# Tuning a minibinder against a Bacillus phosphopantetheinyl transferase

Our target was a 4'-phosphopantetheinyl transferase family protein from the Bacillus cereus group, possibly a single domain of it.

Target sequence: MKRLLNSCDINRTLIGDLLIRSLICQKYKINNEEIRFIYNEYGKPFVENFSDFHFNLSHSGEWVVCTTANFNVGIDIEKISEIEALKLANEFFSEEEFYDISNINSDEQINYFYDLWTLKESYIKTIGKGLYTHAHQLKDGYKTKFCSFELKSLQMGGFIKNKHAK

Starting binder: MLEFVFEAKDEEEARKIVKAVAKYAIERGEAAIVRIRIGDGWLYVMLIPNPSGKRELIIEFSEDGSSIKIEEEE

Co-folded model of the target and the binder:
């Protein structure tokens, strides 16, 4: 199957959707029309009948990231922008995390904020509670494992949860 | 497009690999695929640039869907 898309017509979600569908078809040797997505109560999609196929998508700025695994996985990418890092940290992070960021040089606080933010978002996405989950639930010390990427204007985090450590 | 295959002993090593590859891909502005074996599991990560403007992305699937090719046309 061959498909041509140009960048003016490409939706970031569409790119991720095409990649995930291609991987499902390749892995399970089924046709695209046989794929059936179901959603949990928080809006995280799963593939019906293929419980060992996990995936997650994120996009920000000019980048789309997509991950798949045979274990729970979450990924988040955020374009770095001018923000009130301390104000947002005070609102969304634990008091310990807020103290940590407050003691960092002011010119590094935004990058530190995005490191923590993408970490927390990737964790939420791994457990299936999308953007509607209270950030306060992460203040109480759930450990998160993540990838964080630094580029001029982009930060990305990822979280991998071991299937056996649910 | 950049393609990488790694073996990682645990989640921490896999995450470091993904971070390094993503940094490299983002700095170059190139799409990347990373495949990482972790124990008896697999992790796939794809990073796709979608810049604004008149650029075109050409996405081709093999006939049996076993491979994906992504190219950027200027």
């Amino acid at each position: 199957m061959k498909r041509l898309l140009n960048s003016c017509d490409i939706n970031r979600t569409l790119i991720g959707d095409l990649l995930i569908r291609s991987l499902i078809c390749q892995k399970y040797k089924i046709n695209n029309e046989e794929i059936r997505f179901i959603y949990n109560e928080y809006g995280k999609p799963f593939v019906e009948n293929f419980s060992d196929f996990h995936f997650n998508l994120s996009h920000s700025g000019e980048w789309v990231v997509c991950t798949t695994a045979n274990f729970n996985v979450g990924i988040d990418i955020e374009k770095i922008s001018e923000i009130e890092a301390l104000k947002l940290a005070n609102e969304f992070f634990s008091e310990e995390e807020f103290y940590d960021i407050s003691n960092i040089n002011s010119d590094e606080q935004i990058n530190y904020f995005y490191d923590l933010w993408t970490l927390k978002e990737s964790y939420i996405k791994t457990i299936g509670k999308g953007l509607y989950t209270h950030a306060h639930q992460l203040k109480d010390g759930y450990k998160t494992k993540f990838c964080s990427f630094e580029l001029k204007s982009l930060q990305m985090g990822g979280f991998i949860k071991n299937k056996h450590a649910k | 497009m950049l393609e990488f295959v790694f073996e990682a002993k645990d989640e921490e090593e896999a995450r470091k690999i993904v971070k390094a590859v993503a940094k490299y891909a983002i700095e170059r502005g190139e799409a990347a695929i990373v495949r990482i074996r972790i124990g008896d599991g697999w992790l796939y990560v794809m990073l796709i640039p979608n810049p604004s403007g008149k650029r075109e992305l050409i996405i081709e699937f093999s006939e049996d869907g076993s491979s994906i090719k992504i190219e950027e046309e200027e």

Every structure and outcome here was computed, with designs judged at their predicted interfaces rather than measured.

## 1. M46Y

We began on the binder's third strand with M46Y. The methionine lay against target L19, L23 and C66, and shared a backbone hydrogen bond with C66.

The modelled interface improved, and this candidate became the parent. Tyrosine kept all those contacts, although a few elsewhere were lost. Its broad, rigid ring probably covered this hydrophobic patch better than a flexible methionine.

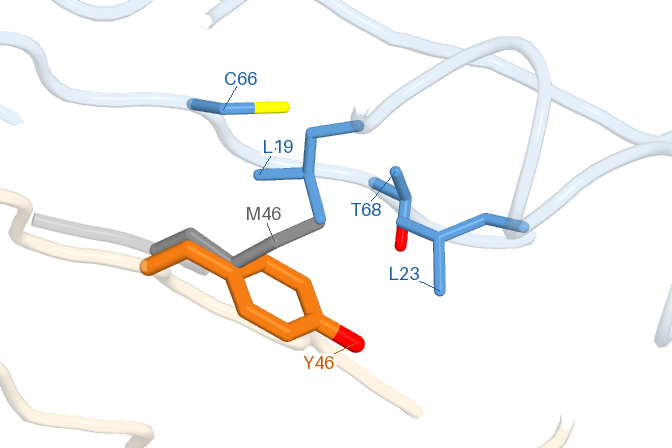
M46Y beside target L19, L23 and C66, with the old side chain gray, the new one orange and target residues blue. These views use one predicted model apiece and draw its polar contacts as dashes; the description keeps to bonds found in a majority of the models.

## 2. L47F

Next door, L47F replaced a leucine that rested on target strand residues W63 and V65.

The candidate scored level with the parent, which stayed. Phenylalanine met the same two residues, so the extra bulk apparently fitted without adding anything.

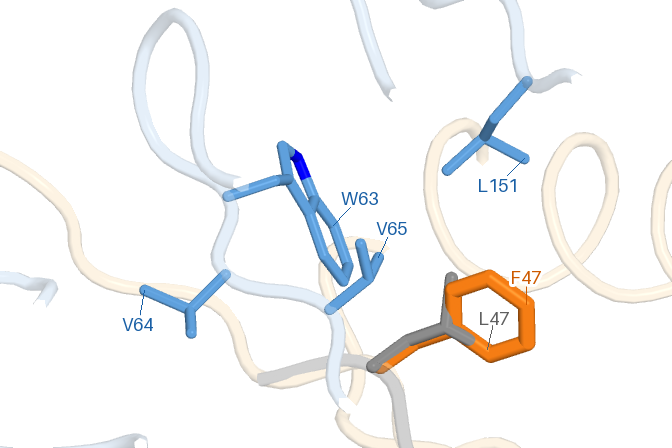
L47F with target W63, V64, V65 and L151.

## 3. W42Y

Earlier in that strand, W42Y changed a residue linked to target N70 by a hydrogen bond involving backbone.

Predicted binding held steady, and the mutation was set aside. Tyrosine preserved the bond and settled against target A69 and N70, to no evident benefit.

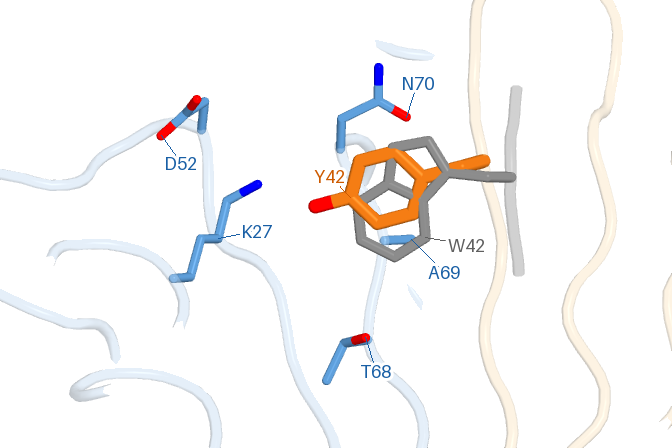
W42Y with target T68, A69 and N70.

## 4. A25V

On the binder's first helix, A25V enlarged an alanine that only grazed target W63.

This made no real difference in silico. Valine did make proper contact with the tryptophan, but that was not enough to displace the parent.

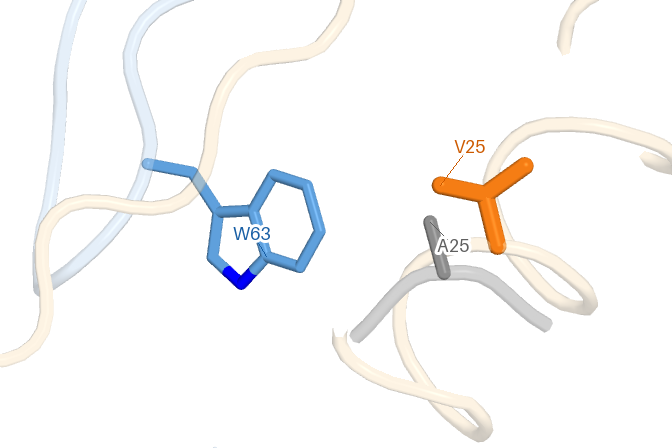
A25V beside target W63.

## 5. Y46I and F61N

This candidate combined Y46I, at the patch formed by target L19, L23 and C66, with F61N on the fourth strand, where phenylalanine leaned on target S22.

It was predicted to bind more weakly. The binder moved, isoleucine kept the backbone bond but rested only on L23, and asparagine found no lasting partner. Losing aromatic cover over the target helix probably hurt, though we could not divide the blame.

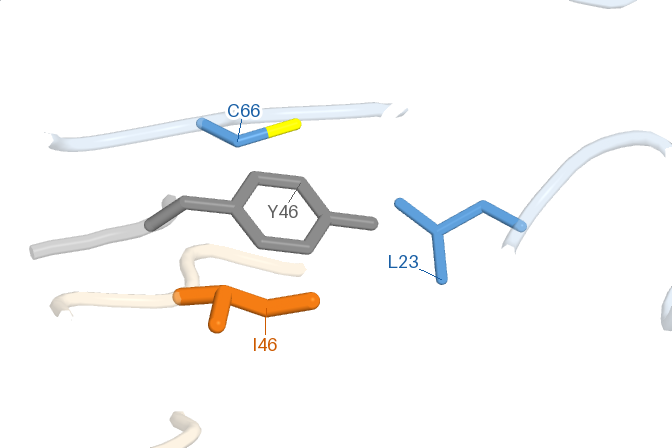
Y46I with target L23 and C66, the old binder laid onto the new pose.

## 6. V21Y

V21Y put a large ring on the first helix, where valine had no consistent contact with the target.

The modelled interface was no better or worse. Tyrosine did not engage the target either, although the binder resettled and its F61 reached target L19. The parent stood.

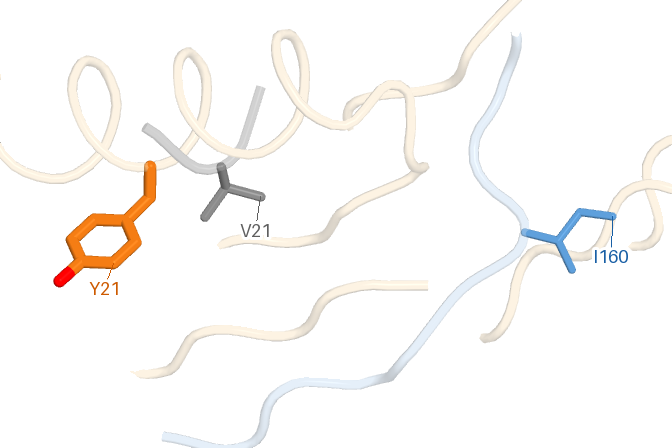
V21Y with target I160.

## 7. E11L and N50D

E11L removed a first-helix glutamate that touched target C147 and hydrogen-bonded to its backbone. N50D altered a loop asparagine that contacted target R12 and I15 and made backbone hydrogen bonds with R12 and E62.

The pair underperformed in silico. Leucine traded C147 for target F71. Aspartate formed a salt bridge with R12 and kept the E62 bond, but lost I15 and the backbone bond with R12. Lost hydrogen bonds, or a negative charge beside E62, may have outweighed the bridge; neither mutation was tested alone.

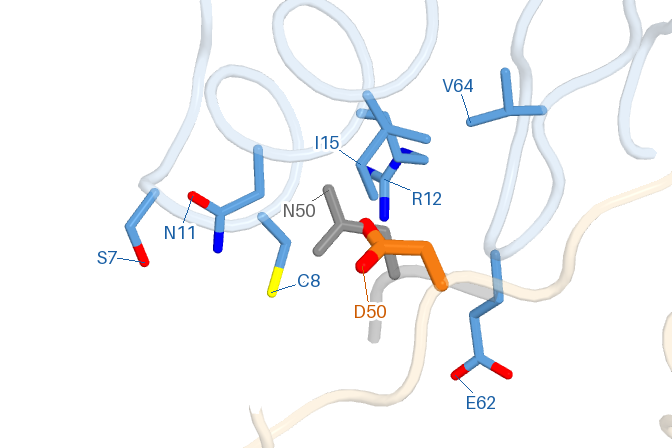
N50D among target R12, I15 and E62.

## 8. A22S and E56H

A22S made a helix position polar where alanine sat against target L151. E56H changed a loop glutamate that skimmed target L5 and N6.

The candidate tied with the parent in silico and was dropped. As the binder adjusted its position, serine let go of L151 and histidine met target C8, perhaps an even trade.

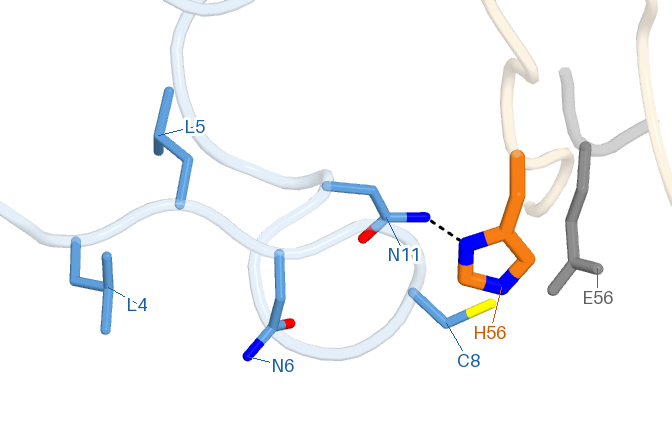
E56H with target L5, N6 and C8.

## 9. N50S and I68M

N50S shortened the loop residue next to target R12, I15 and E62, while I68M replaced a fifth-strand isoleucine that brushed target L19.

Predicted binding was essentially unchanged, so the parent remained. Serine kept both backbone bonds but lost I15, and methionine had no persistent contact. New hydrogen bonds from binder S52 to target E62 may have compensated.

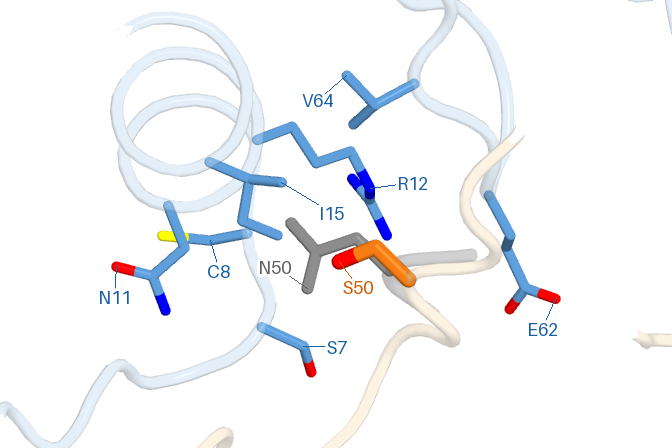
N50S among target R12, I15 and E62.

## 10. I48V

I48V trimmed a third-strand residue that lay against target I15 and paired through its backbone with target V64.

The shorter version scored alongside the parent and was not kept. Valine lost I15, and binder Y46 lost target L19, but the V64 bond survived. The backbone pairing seemed to matter more here than the side chain's reach.

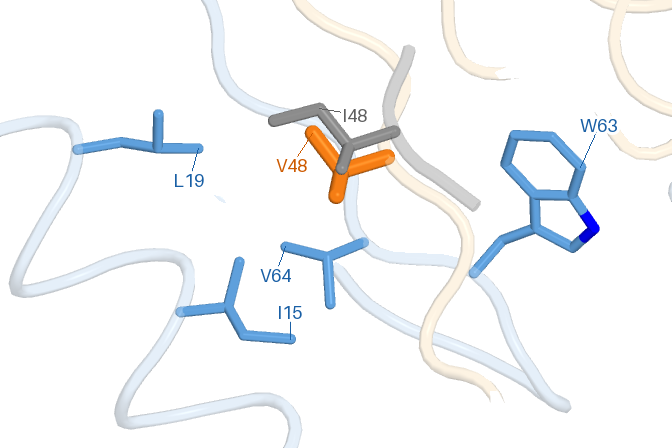
I48V with target I15, L19 and V64.

## 11. A22R and L47F

A22R introduced a long, charged side chain where alanine met target L151. It came with L47F, at the leucine over target W63 and V65.

This candidate was predicted to bind far worse. Arginine hardly reached target L151 and K152, phenylalanine retained only W63, and binder N50 lost target I15. Since L47F alone had been harmless, suspicion fell on arginine, or on the combination. A site that accepted alanine and serine may have had no room for it.

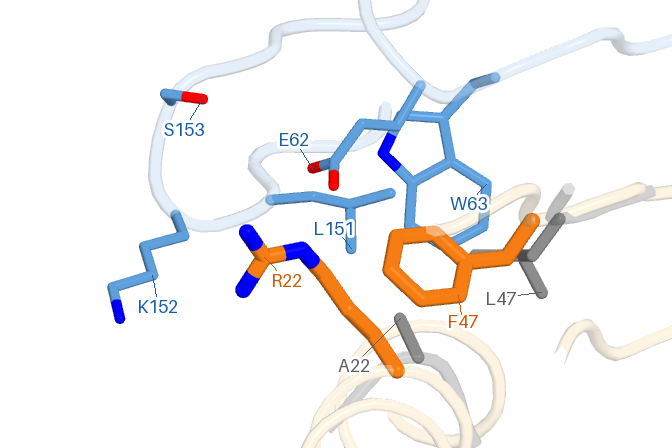
A22R and L47F with target W63, L151 and K152, the old binder laid onto the new pose.

## 12. I26V and S52E

I26V shortened a first-helix residue resting on target W63. S52E added a charge in a loop where serine only just reached target E62.

Together they were predicted to bind more tightly, giving us a new parent. The binder shifted, and valine contacted both W63 and target L151, while glutamate merely brushed target C8. Binder N50 gained a hydrogen bond to target R12 and binder R55 met target N11, though binder I48 left target I15. The smaller valine may have let the helix seat better, but neither mutation could claim the gain alone.

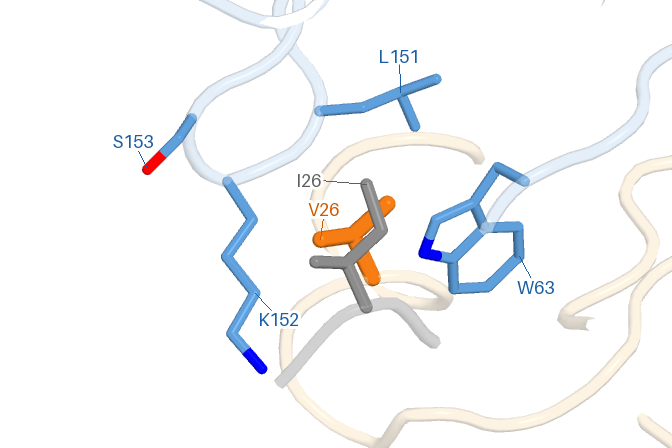
I26V with target W63 and L151.

## 13. G41N and L47F

G41N added a side chain to a third-strand glycine at the fringe of target N70 and F71. L47F returned, with the leucine now touching target W63, V65 and M156.

The modelled interface came out about even, and neither mutation was kept. In an adjusted pose, asparagine lay against N70 and F71 and hydrogen-bonded to N70, while phenylalanine lost M156. Binder I48 also gained target L19.

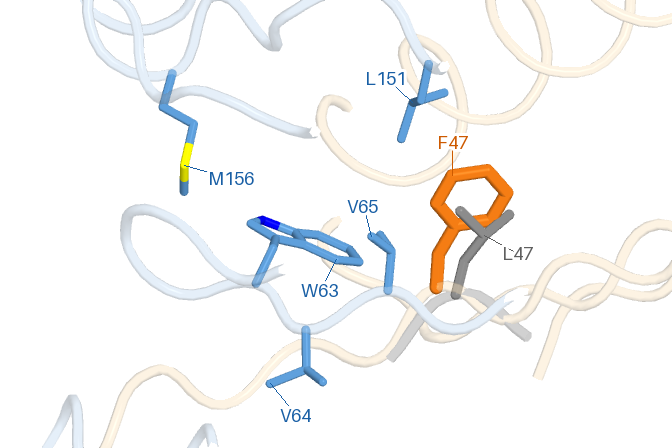
L47F with target W63, V65 and M156.

## 14. G41N and N50S

Here G41N, near target N70 and F71, was paired with N50S, which removed the asparagine that touched target I15 and hydrogen-bonded to R12.

The candidate matched the parent in silico without replacing it. The new asparagine again engaged N70 and F71, while serine kept its backbone bonds but lost I15 and one bond to R12. The binder moved, and gains and losses around both sites apparently cancelled.

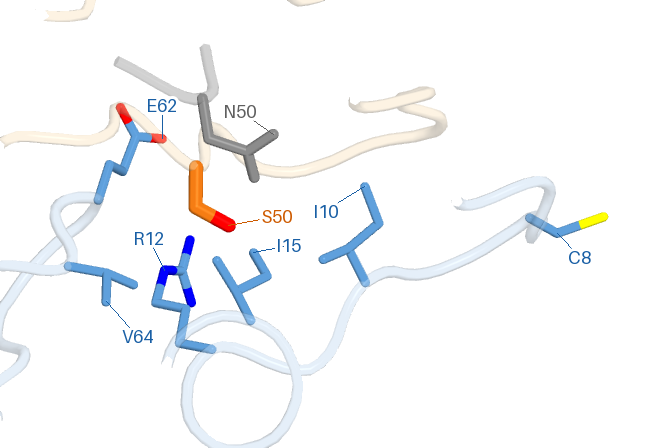
N50S with target R12, I15 and E62.

## 15. G65Y

G65Y placed a bulky ring in a binder loop where glycine had only a glancing contact with target Q26.

The modelled interface deteriorated. Tyrosine reached target S22 and C25, and binder I48 and I59 gained target I15. But the binder was displaced: its N50 lost a hydrogen bond to target R12, and its G53 and R55 lost target N11. The ring seemed to win local contact at the expense of a distant loop.

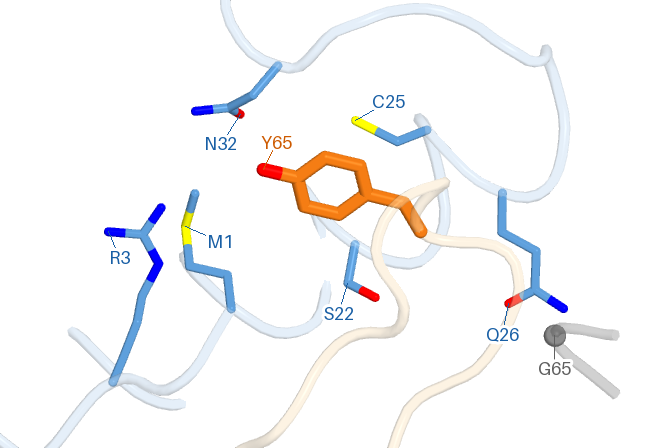
G65Y with target S22, C25 and Q26, the old binder laid onto the new pose.

## 16. Y46T and F61E

Y46T removed the ring over target L19, L23 and C66. F61E put an acid in place of the ring that now lay along target S22, L23 and Q26.

The candidate scored far below the parent. Threonine held only L19 and the C66 backbone bond, and glutamate scarcely met target L18 and N32. The binder slid, bringing its I68 onto target L18 and S22 but breaking hydrogen bonds to target N11 and R12. Again both rings had gone together, probably leaving the hydrophobic patch poorly covered.

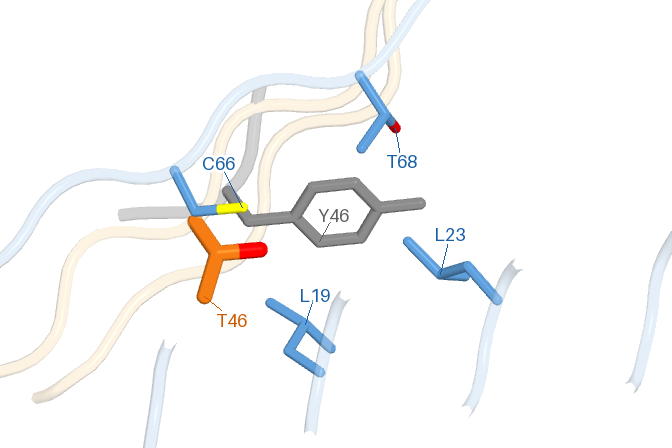
Y46T with target L19, L23 and C66.

## 17. R55K

R55K exchanged one positive side chain for another at the loop position resting against target N11.

Predicted binding stayed about the same, as did our parent. Lysine kept that contact despite a shift in pose, suggesting that arginine's particular head group was unnecessary.

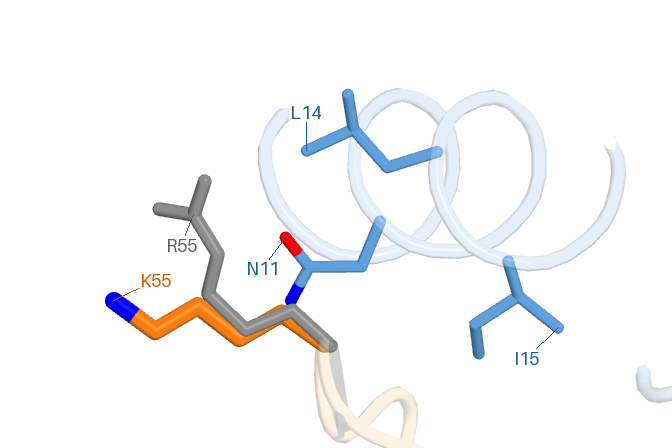
R55K with target N11, L14 and I15.

## 18. G29I and G41A

Two glycines changed here: G29I in a loop that grazed target W63, and G41A at the edge of target N70 and F71.

The pair was predicted to bind much more weakly, and the binder adopted a different pose. Isoleucine made no stable contact, and alanine only skirted target T68, A69 and F71. Because position 41 had tolerated asparagine, G29I was the likelier culprit, perhaps by straining its loop, though the contacts could not settle this.

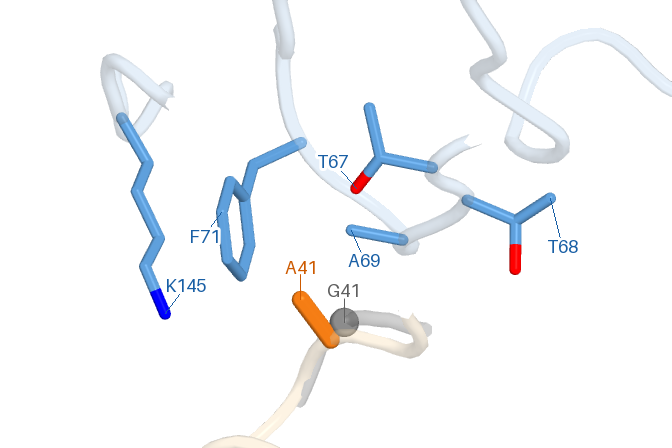
G41A with target T68, A69 and F71, the old binder laid onto the new pose.

## What the predictions favored

The best design was candidate 12, carrying M46Y, I26V and S52E. It scored far above the starting binder, with a confidently predicted interface.

Final binder: MLEFVFEAKDEEEARKIVKAVAKYAVERGEAAIVRIRIGDGWLYVYLIPNPEGKRELIIEFSEDGSSIKIEEEE

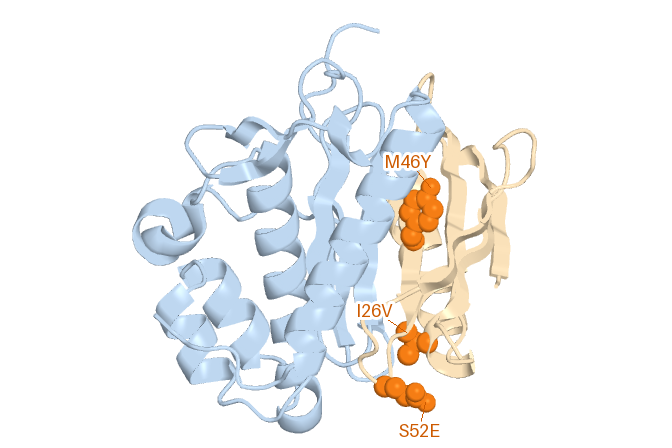
The final complex, with the target pale blue, the binder pale orange and the mutated side chains as orange spheres.

The predictions favored a binder whose third strand paired with the target's, joining binder 44, 46 and 48 to target T68, C66 and V64 through the backbone. On one side, they favored large hydrophobic side chains along the target helix: tyrosine at binder 46 over L19 and L23, and phenylalanine at 61 beside S22, L23 and Q26. On the other, they favored leucine or phenylalanine at binder 47, a small residue at 22 and a compact hydrophobic one at 26, facing the target surface around W63 and L151. Binder R15, V18 and K19 covered target F149 but were never varied. At binder 50, neutral asparagine or serine preserved the backbone bonds to target R12 and E62.

The models argued against replacing both aromatic rings with smaller or polar residues, and against bulk at binder 65. Less certainly, they disfavored arginine at 22, isoleucine at 29, and E11L together with N50D. Extra contacts at the edges did little by themselves, and the favored designs kept the strand paired and the hydrophobic surfaces on either side covered.